The target is PhnG from Vibrionaceae, a subunit of alpha-D-ribose 1-methylphosphonate 5-triphosphate synthase.

Target sequence: MIAVSERASWMSTLAQSQQSELEQLWHSTKIEASYQMVRQTEIGLAQVRARMGGSGREFNMGDATITRAVVKLDSGEMGYSYLRGRNKAQAELAAVIDGLLQTQSHHEQLMRMVIEPLAAMKKEQQQLRAKEVATSKVDFFTMVRGED

The starting binder is a helical minibinder of 89 residues: MSEEELEERAIDLSEASSEYIFVLYKYEENEEEDSEEEREEKKARMKRLYKEIMEELSSEGGEELLEYLKKNYPNVLKRLIYVYEKYNQ

Co-folded model of the target and the binder:
């Protein structure tokens, strides 16, 4: 049985992915998913406000654009995605992958072929940026002071 | 309650609980990076989602909905229990 916290982790990985990387990794799996859209994929604040209770007052979420998708696999699992931005295709794919990750038949393959590579790419990018920032600071102060 | 209505309510609970666990994860993951305002916004969102879930489960037909989840969507039920436990921690 898959832990709830494990699902939350892969949902975050999918939400942070770049579309081209997600699509390339997905296509390499050769999986043909069977699913239906539960709701039309929507972009914007109106869907968020309706789900948050629909008091008739609109909540200002700033300039953030949100794209959500909800799918139901023919096997019965429901997939969900919540992405910043306007990319409907990426949101729908992420929801399908989220649904499939909840199945025994696809969990291990999708973790290995999609989630783990995306997480590794993101971790590498974060580590590279941290090194660049730290290096720039050291170089600047070394030049200004002339010490060590 | 019709099976169609039960299915729609189950889907609503699946969506709300899925968003809750995602927001909780981001709240914990970004604890050091988030401003106080960003942290409060995530807490407020989790609170609203929790109330929506509990109101749905306590509303008319909620007991029938729970039995429907046990039979047809045990993963959703497991996630609802997880949300309850995390919120009341």
């Amino acid at each position: 049985m898959i832990a709830v916290s494990e699902r939350a982790s892969w949902m975050s990985t999918l939400a942070q992915s770049q579309q081209s990387e997600l699509e390339q990794l997905w296509h390499s799996t050769k999986i043909e998913a069977s699913y239906q859209m539960v709701r039309q994929t929507e972009i914007g604040l109106a869907q968020v406000r309706a789900r948050m209770g629909g008091s008739g007052r609109e909540f200002n979420m700033g300039d953030a654009t949100i794209t959500r998708a909800v799918v139901k696999l023919d096997s019965g699992e429901m997939g969900y995605s919540y992405l910043r931005g306007r990319n409907k295709a990426q949101a729908e794919l992420a929801a399908v992958i989220d649904g499939l990750l909840q199945t025994q038949s696809h969990h291990e393959q999708l973790m290995r072929m999609v989630i783990e590579p995306l997480a590794a790419m993101k971790k590498e990018q974060q580590q590279l940026r941290a090194k660049e920032v730290a290096t720039s600071k050291v170089d600047f102060f070394t030049m200004v002071r002339g010490e060590d | 309650m019709s099976e169609e209505e039960l299915e729609e309510r189950a889907i609503d609970l699946s969506e709300a609980s899925s968003e809750y666990i995602f927001v909780l994860y981001k709240y914990e993951e970004n604890e050091e990076e988030d401003s106080e305002e960003e942290r409060e916004e995530k807490k407020a969102r989790m609170k609203r989602l929790y109330k929506e879930i509990m109101e749905e489960l306590s509303s008319e037909g909620g007991e029938e909905l729970l039995e429907y989840l046990k039979k047809n969507y045990p993963n959703v039920l497991k996630r609802l229990i997880y949300v309850y436990e995390k919120y009341n921690q």

The site on the target has two parts. An N-terminal helix presents Val4, Arg7, Ala8, Met11, Ser12 and Ala15. Beside it, a sheet presents the hydrophobic and aromatic Val70, Met78, Tyr80 and Tyr82, with the basic Arg39, Arg68 and Lys72 nearby.

All structures and outcomes here are computed, so experiments might show something different. Each trial mutates the baseline, the best design so far, which is initially the starting binder.

## Trial 1: Ile21Val and Lys26Asn

Both mutations lie in binder helix 1, where Ile21 rests against target Val4, Arg7, Ala8 and Met11, and Lys26 hydrogen-bonds to target Ser12. If the pair is engineered into this binder, the target is predicted to find it a far looser partner. The variant cannot be placed reliably on the target. Both side chains are shorter and may fail to reach the target helix, but their effects are not separated here.

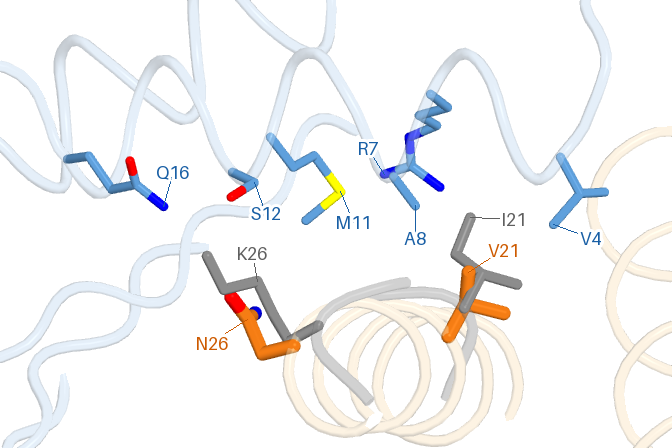
Ile21Val and Lys26Asn near target Val4, Met11 and Ser12, with old side chains gray, new ones orange and target residues blue. Here and below, any dashes link polar atoms that lie close in one sampled model; the text counts only contacts that most of the models share.

## Trial 2: Glu29Asp and Glu52Leu

Glu29 in binder helix 1 only grazes target Ser12 and Gln16, and Glu52 in helix 2 has no lasting contact. According to the prediction, these mutations make the binder much worse at holding the target. No dependable binding mode emerges, and the sparse original contacts do not explain the loss.

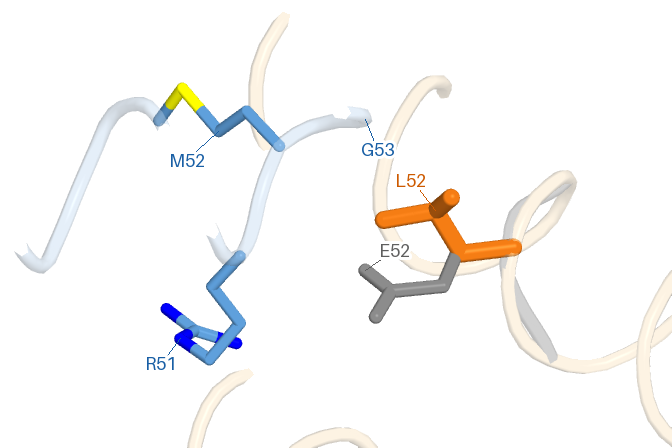
Glu52Leu near target Arg51, Met52 and Gly53, with the variant overlaid on the baseline pose.

## Trial 3: Glu19Leu and Ile21Met

In binder helix 1, Glu19 lies against target Tyr80 and Tyr82 and hydrogen-bonds to Tyr80, while Ile21 faces the target helix. Per the model, the pair probably lowers affinity sharply. The complex becomes uncertain. Leucine cannot keep the hydrogen bond, and flexible methionine may pack less snugly than isoleucine; either could be responsible.

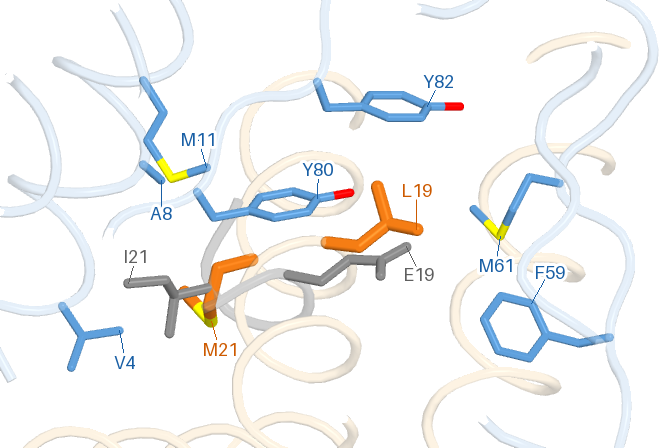
Glu19Leu and Ile21Met with target Val4, Met11, Tyr80 and Tyr82.

## Trial 4: Ser14Ala

Ser14 in binder helix 1 sits against target Met78. With alanine here, the target is expected to find the binder a much looser partner. The model settles on no clear arrangement. Only a hydroxyl is removed, which suggests that it matters, though the Met78 contact does not reveal why.

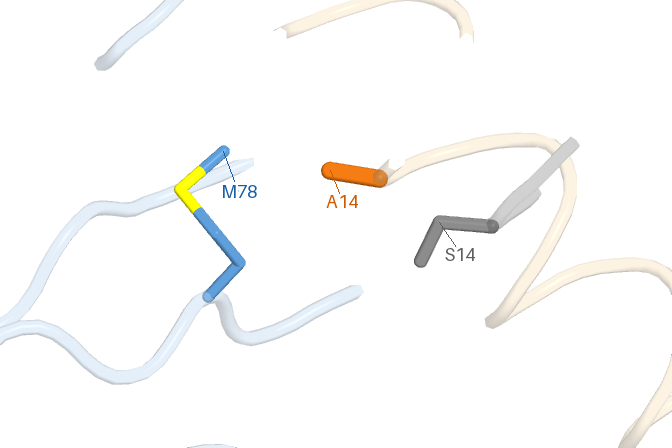
Ser14Ala beside target Met78.

## Trial 5: Glu7Phe and Lys26Arg

Along binder helix 1, Glu7 forms a salt bridge with target Lys72, and Lys26 hydrogen-bonds to target Ser12. The prediction is that these mutations leave the binder far worse at holding the target. The new contacts are too uncertain to read. Phenylalanine gives up the charge pair, while arginine keeps its charge but changes shape, so both may contribute.

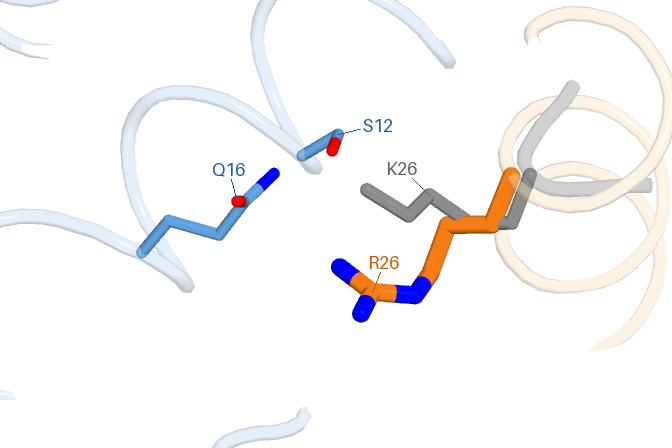
Lys26Arg with target Ser12 and Gln16.

## Trial 6: Glu7Phe and Ala16Pro

Binder Glu7, the partner of target Lys72, now changes together with Ala16, a helix 1 residue with no regular target contact. Per the model, affinity probably falls steeply. No trustworthy complex results. Proline lacks a backbone amide hydrogen and may disrupt the main binding helix, although the missing salt bridge could also count.

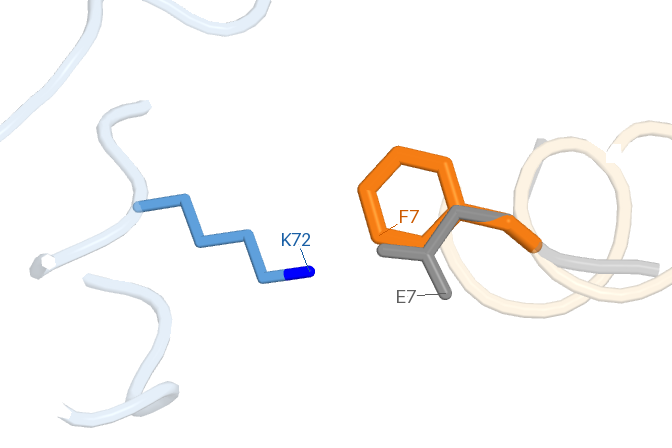
Glu7Phe near target Lys72, with the variant superimposed on the baseline pose.

## Trial 7: Tyr25Asp

Tyr25 in binder helix 1 covers target Ala8, Ser9 and Ser12 and hydrogen-bonds to Ser9. If aspartate takes its place, the target is predicted to find the binder a far looser partner. Asp25 reaches only target Ala8. A broad ring probably suits this patch of small residues better than a short carboxylate, which covers little and is costly to shield from water.

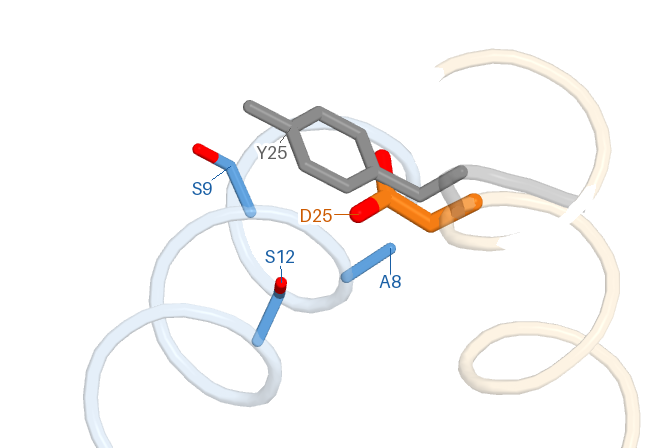
Tyr25Asp with target Ala8, Ser9 and Ser12.

## Trial 8: Phe22Leu and Lys78Leu

Phe22 in binder helix 1 nestles among target Met11, Ser12, Ala15 and Tyr82. Lys78 in binder helix 4 touches target Met1 and hydrogen-bonds to the backbone of Ile2. According to the prediction, the pair makes the binder much worse at holding the target. Its placement is unresolved. Losing the aromatic ring, the hydrogen-bonding amine or both could explain this.

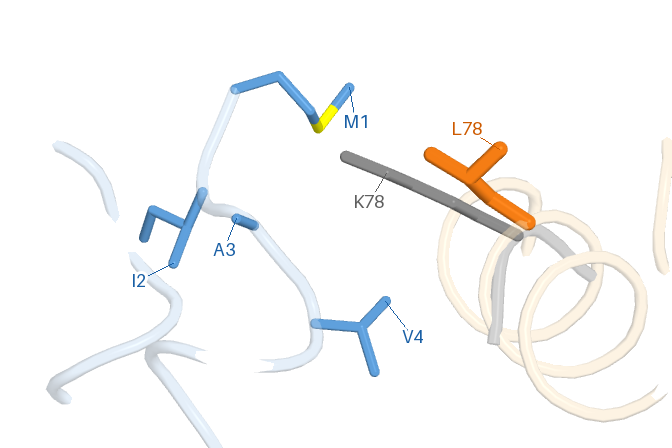
Lys78Leu near target Met1, Ile2 and Val4, with the variant set onto the baseline pose.

## Trial 9: Leu49Gln and Tyr73Leu

Leu49 in binder helix 2 makes no persistent target contact, while Tyr73, in a binder loop, hydrogen-bonds to target Lys72 and leans on Met78. Per the model, these mutations probably cut affinity greatly. No reliable binding geometry remains. Glutamine might weaken the binder's own packing, or leucine might replace the ring poorly.

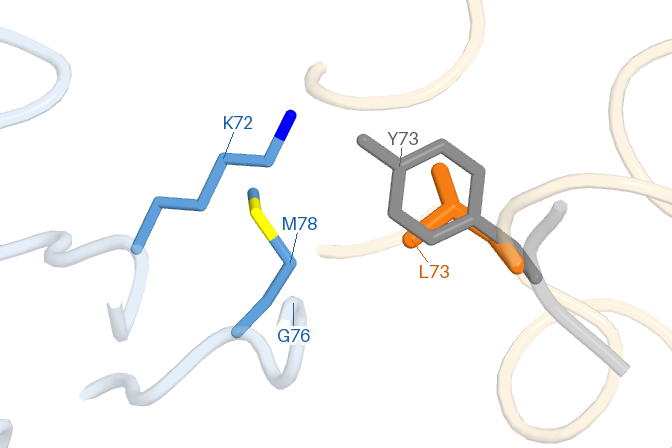
Tyr73Leu with target Lys72, Gly76 and Met78.

## Trial 10: Ile21Val

Binder Ile21, which meets target Val4, Arg7, Ala8 and Met11, now changes alone. With valine engineered in, the target is expected to find the binder a looser partner. Val21 retains only target Val4, so isoleucine's extra carbon probably helps fill this space. The loss is milder than in trial 1, suggesting that Lys26Asn adds harm there.

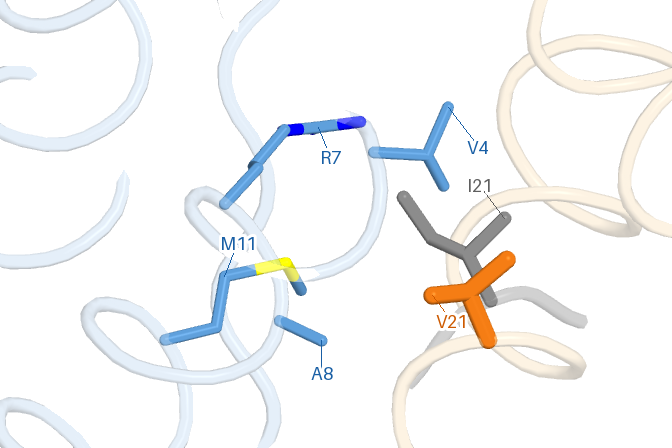
Ile21Val with target Val4, Arg7, Ala8 and Met11.

## Trial 11: Tyr73His

Binder Tyr73 contacts target Met78 and hydrogen-bonds to Lys72. According to the prediction, histidine makes the binder hardly better or worse at holding the target. His73 keeps the Met78 contact without the hydrogen bond, which suggests that the bond is dispensable and a smaller ring suffices. The starting design remains the baseline.

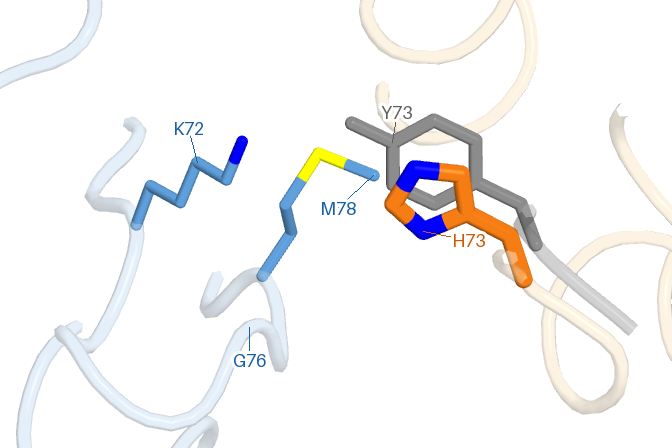
Tyr73His with target Lys72, Gly76 and Met78.

## Trial 12: Glu15Phe and Phe22Trp

In binder helix 1, Glu15 forms a salt bridge with target Arg39 and lies across Val70 and Tyr80. Binder Phe22 fits between the target helix and Tyr82. Per the model, the pair probably lowers affinity by a wide margin. The binder has no well-defined position on the target. The larger rings may crowd the interface, and the charge pair is necessarily lost.

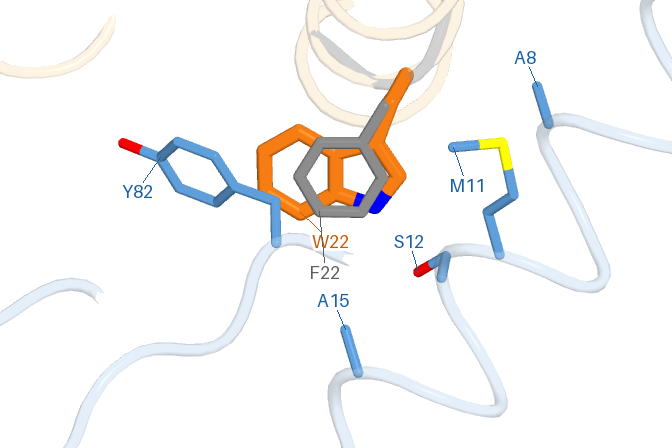
Phe22Trp near target Met11, Ala15 and Tyr82, with the variant overlaid on the baseline pose.

## Trial 13: Phe22His

Binder Phe22, in contact with target Met11, Ser12, Ala15 and Tyr82, is mutated by itself. If histidine is introduced, the target is predicted to find the binder a much looser partner. His22 touches only target Tyr82, and binder Lys26 loses its hydrogen bond to target Ser12. The smaller, more polar ring seems unable to span the largely hydrophobic space between helix and sheet.

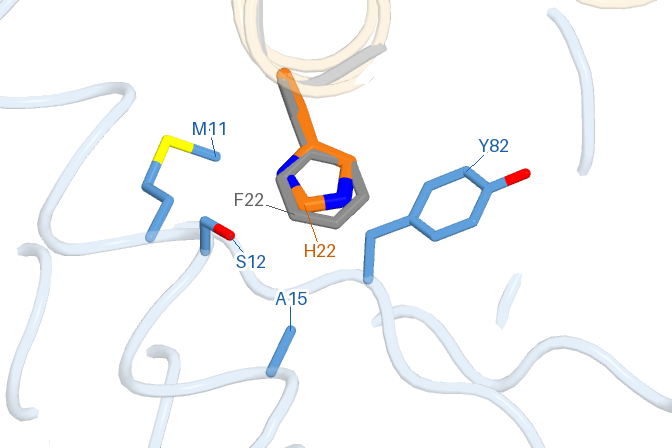
Phe22His with target Met11, Ser12, Ala15 and Tyr82.

## Trial 14: Arg45Gln

Arg45 in binder helix 2 hydrogen-bonds to target Tyr82. According to the prediction, glutamine makes the binder far better at holding the target. Gln45 bonds to the same tyrosine, so the contacts do not explain the gain. Shedding a long, positive side chain near a site bordered by basic residues may help. Arg45Gln enters the baseline.

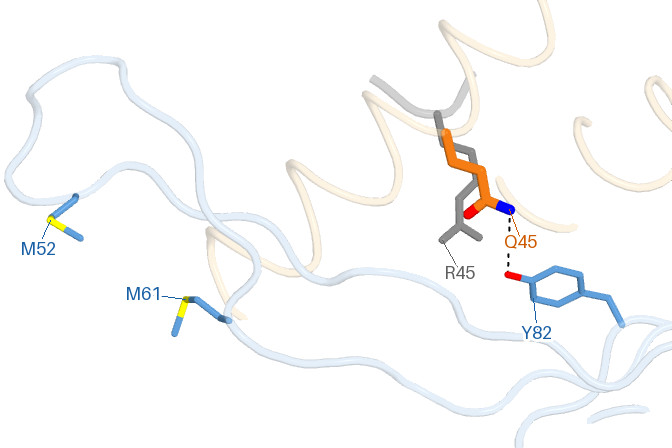
Arg45Gln with target Met52, Met61 and Tyr82.

## Trial 15: Ser14Ala

Binder Ser14, which adjoins target Met78, again becomes alanine, now with Gln45 present. Per the model, this probably lowers affinity severely. As in trial 4, no convincing complex forms. The preference for serine appears to hold in both backgrounds, though its cause is still unclear.

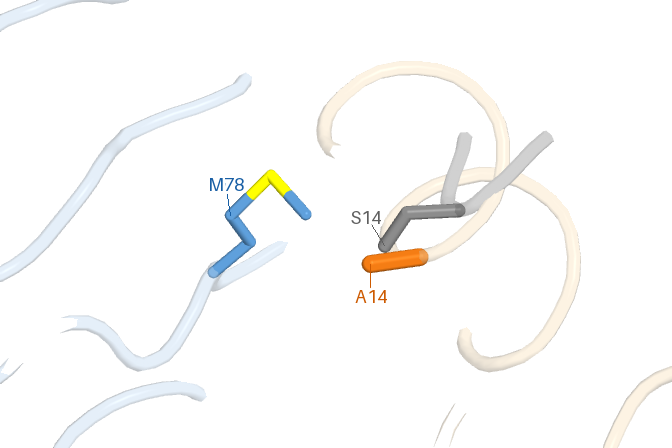
Ser14Ala beside target Met78, with the variant superimposed on the baseline pose.

## Trial 16: Tyr73His and Arg79Asp

Binder Tyr73 engages target Lys72 and Met78, while Arg79 in binder helix 4 sits close to the likewise positive target Arg7. With both mutations engineered in, the target is expected to find the binder a tighter partner. His73 stays on target Met78 without the Lys72 bond, and Asp79 forms a salt bridge with target Arg7. Binder Gln45 loses its hydrogen bond to target Tyr82.

Relief of charge repulsion is a plausible cause, since Tyr73His alone changes little in trial 11, but that is a different baseline and Arg79Asp is not tested alone. Both mutations join the baseline.

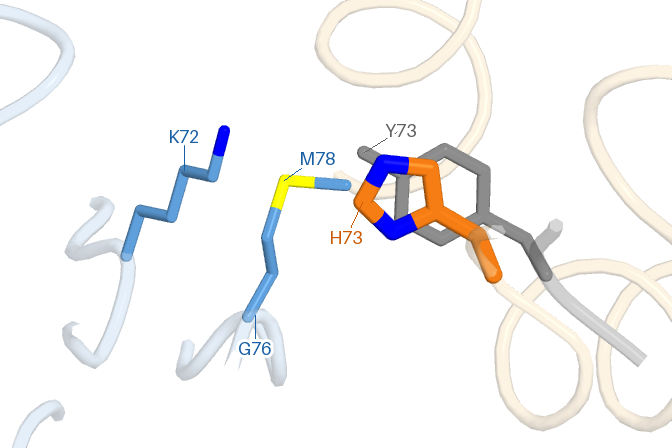
Tyr73His near target Lys72, Gly76 and Met78.

## Trial 17: Asp79Asn

Binder Asp79, paired with target Arg7, becomes its neutral amide counterpart. According to the prediction, this leaves the binder about equally good at holding the target. Asn79 merely brushes target Val4 and Arg7. The salt bridge thus seems to add little, and the absence of a positive charge here may matter more. The baseline keeps Asp79.

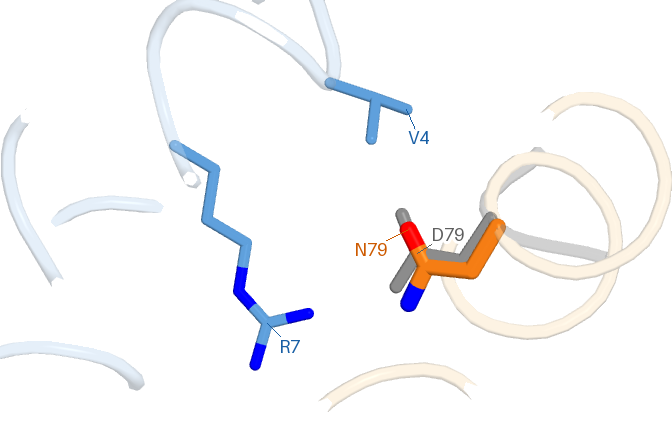
Asp79Asn with target Val4 and Arg7.

## Trial 18: Ser14Leu and Asn75Leu

Binder Ser14 rests on target Met78, and Asn75 in binder helix 4 only skims target Glu77 and Gln102. Per the model, the pair probably lowers affinity greatly. Leu14 reaches target Val70 as well as Met78, Leu75 remains marginal, and the binder shifts.

Binder Ile11 and Glu15 gain packing against target Arg39, and binder Glu31 gains a hydrogen bond to target Gln16, but binder Lys26 and Glu29 lose theirs to target Ser12. Bulk at position 14 may push helix 1 out of place, though Asn75Leu could share the blame. Neither mutation is kept.

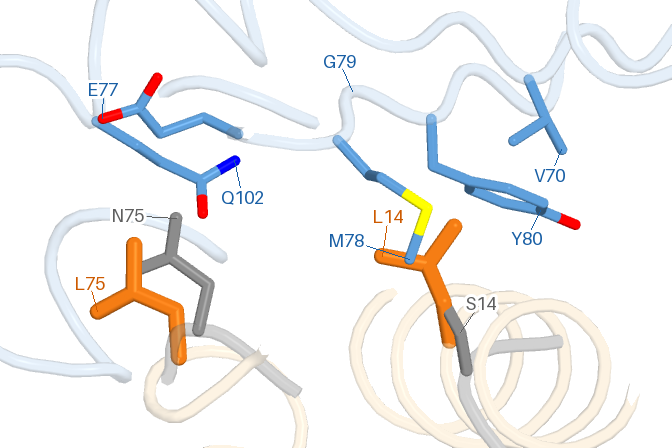
Ser14Leu and Asn75Leu near target Val70, Glu77, Met78 and Gln102, with the old binder overlaid on the new pose.

## The resulting design and what the predictions favor

The best design carries Arg45Gln, Tyr73His and Arg79Asp. It is predicted to bind far better than the start, with a confidently modelled interface.

Final sequence: MSEEELEERAIDLSEASSEYIFVLYKYEENEEEDSEEEREEKKAQMKRLYKEIMEELSSEGGEELLEYLKKNHPNVLKDLIYVYEKYNQ

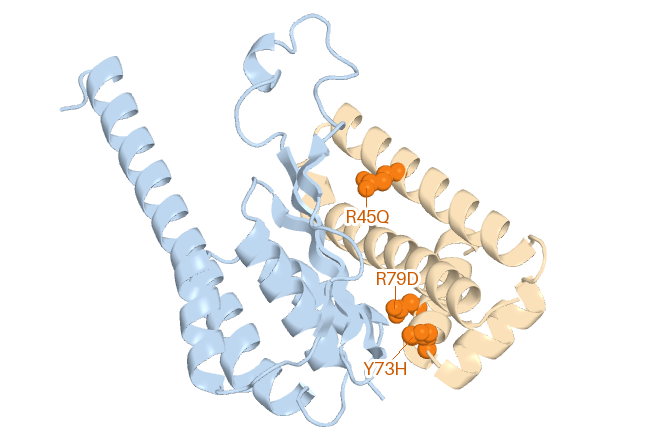
The final complex, with the target pale blue, the binder pale orange and the side chains that differ from the start as orange spheres.

The predictions favor a binder whose helix 1 spans the target's helix and sheet. Its center needs well-fitted hydrophobic and aromatic side chains: Ile21 against target Val4 and Ala8, Phe22 among target Met11, Ala15 and Tyr82, and Tyr25 over target Ala8, Ser9 and Ser12. At binder position 14, beside target Met78, serine is preferred even to alanine.

Around this center, acidic residues meet the target's basic ones. Binder Glu7 pairs with target Lys72, binder Glu8, Asp12 and Glu15 with target Arg39, and binder Glu19 with target Arg68, although none is tested alone. Binder Lys26 and Glu29 hydrogen-bond to target Ser12. Beyond helix 1, the predictions favor glutamine over arginine at 45, accept tyrosine or histidine at 73, and rate aspartate and asparagine alike at 79.

They argue against smaller or more polar side chains at 21, 22 and 25. More tentatively, since the evidence comes from paired mutations, they disfavor bulk at 14, proline within helix 1, hydrophobic replacements for the interface glutamates and a positive charge facing target Arg7.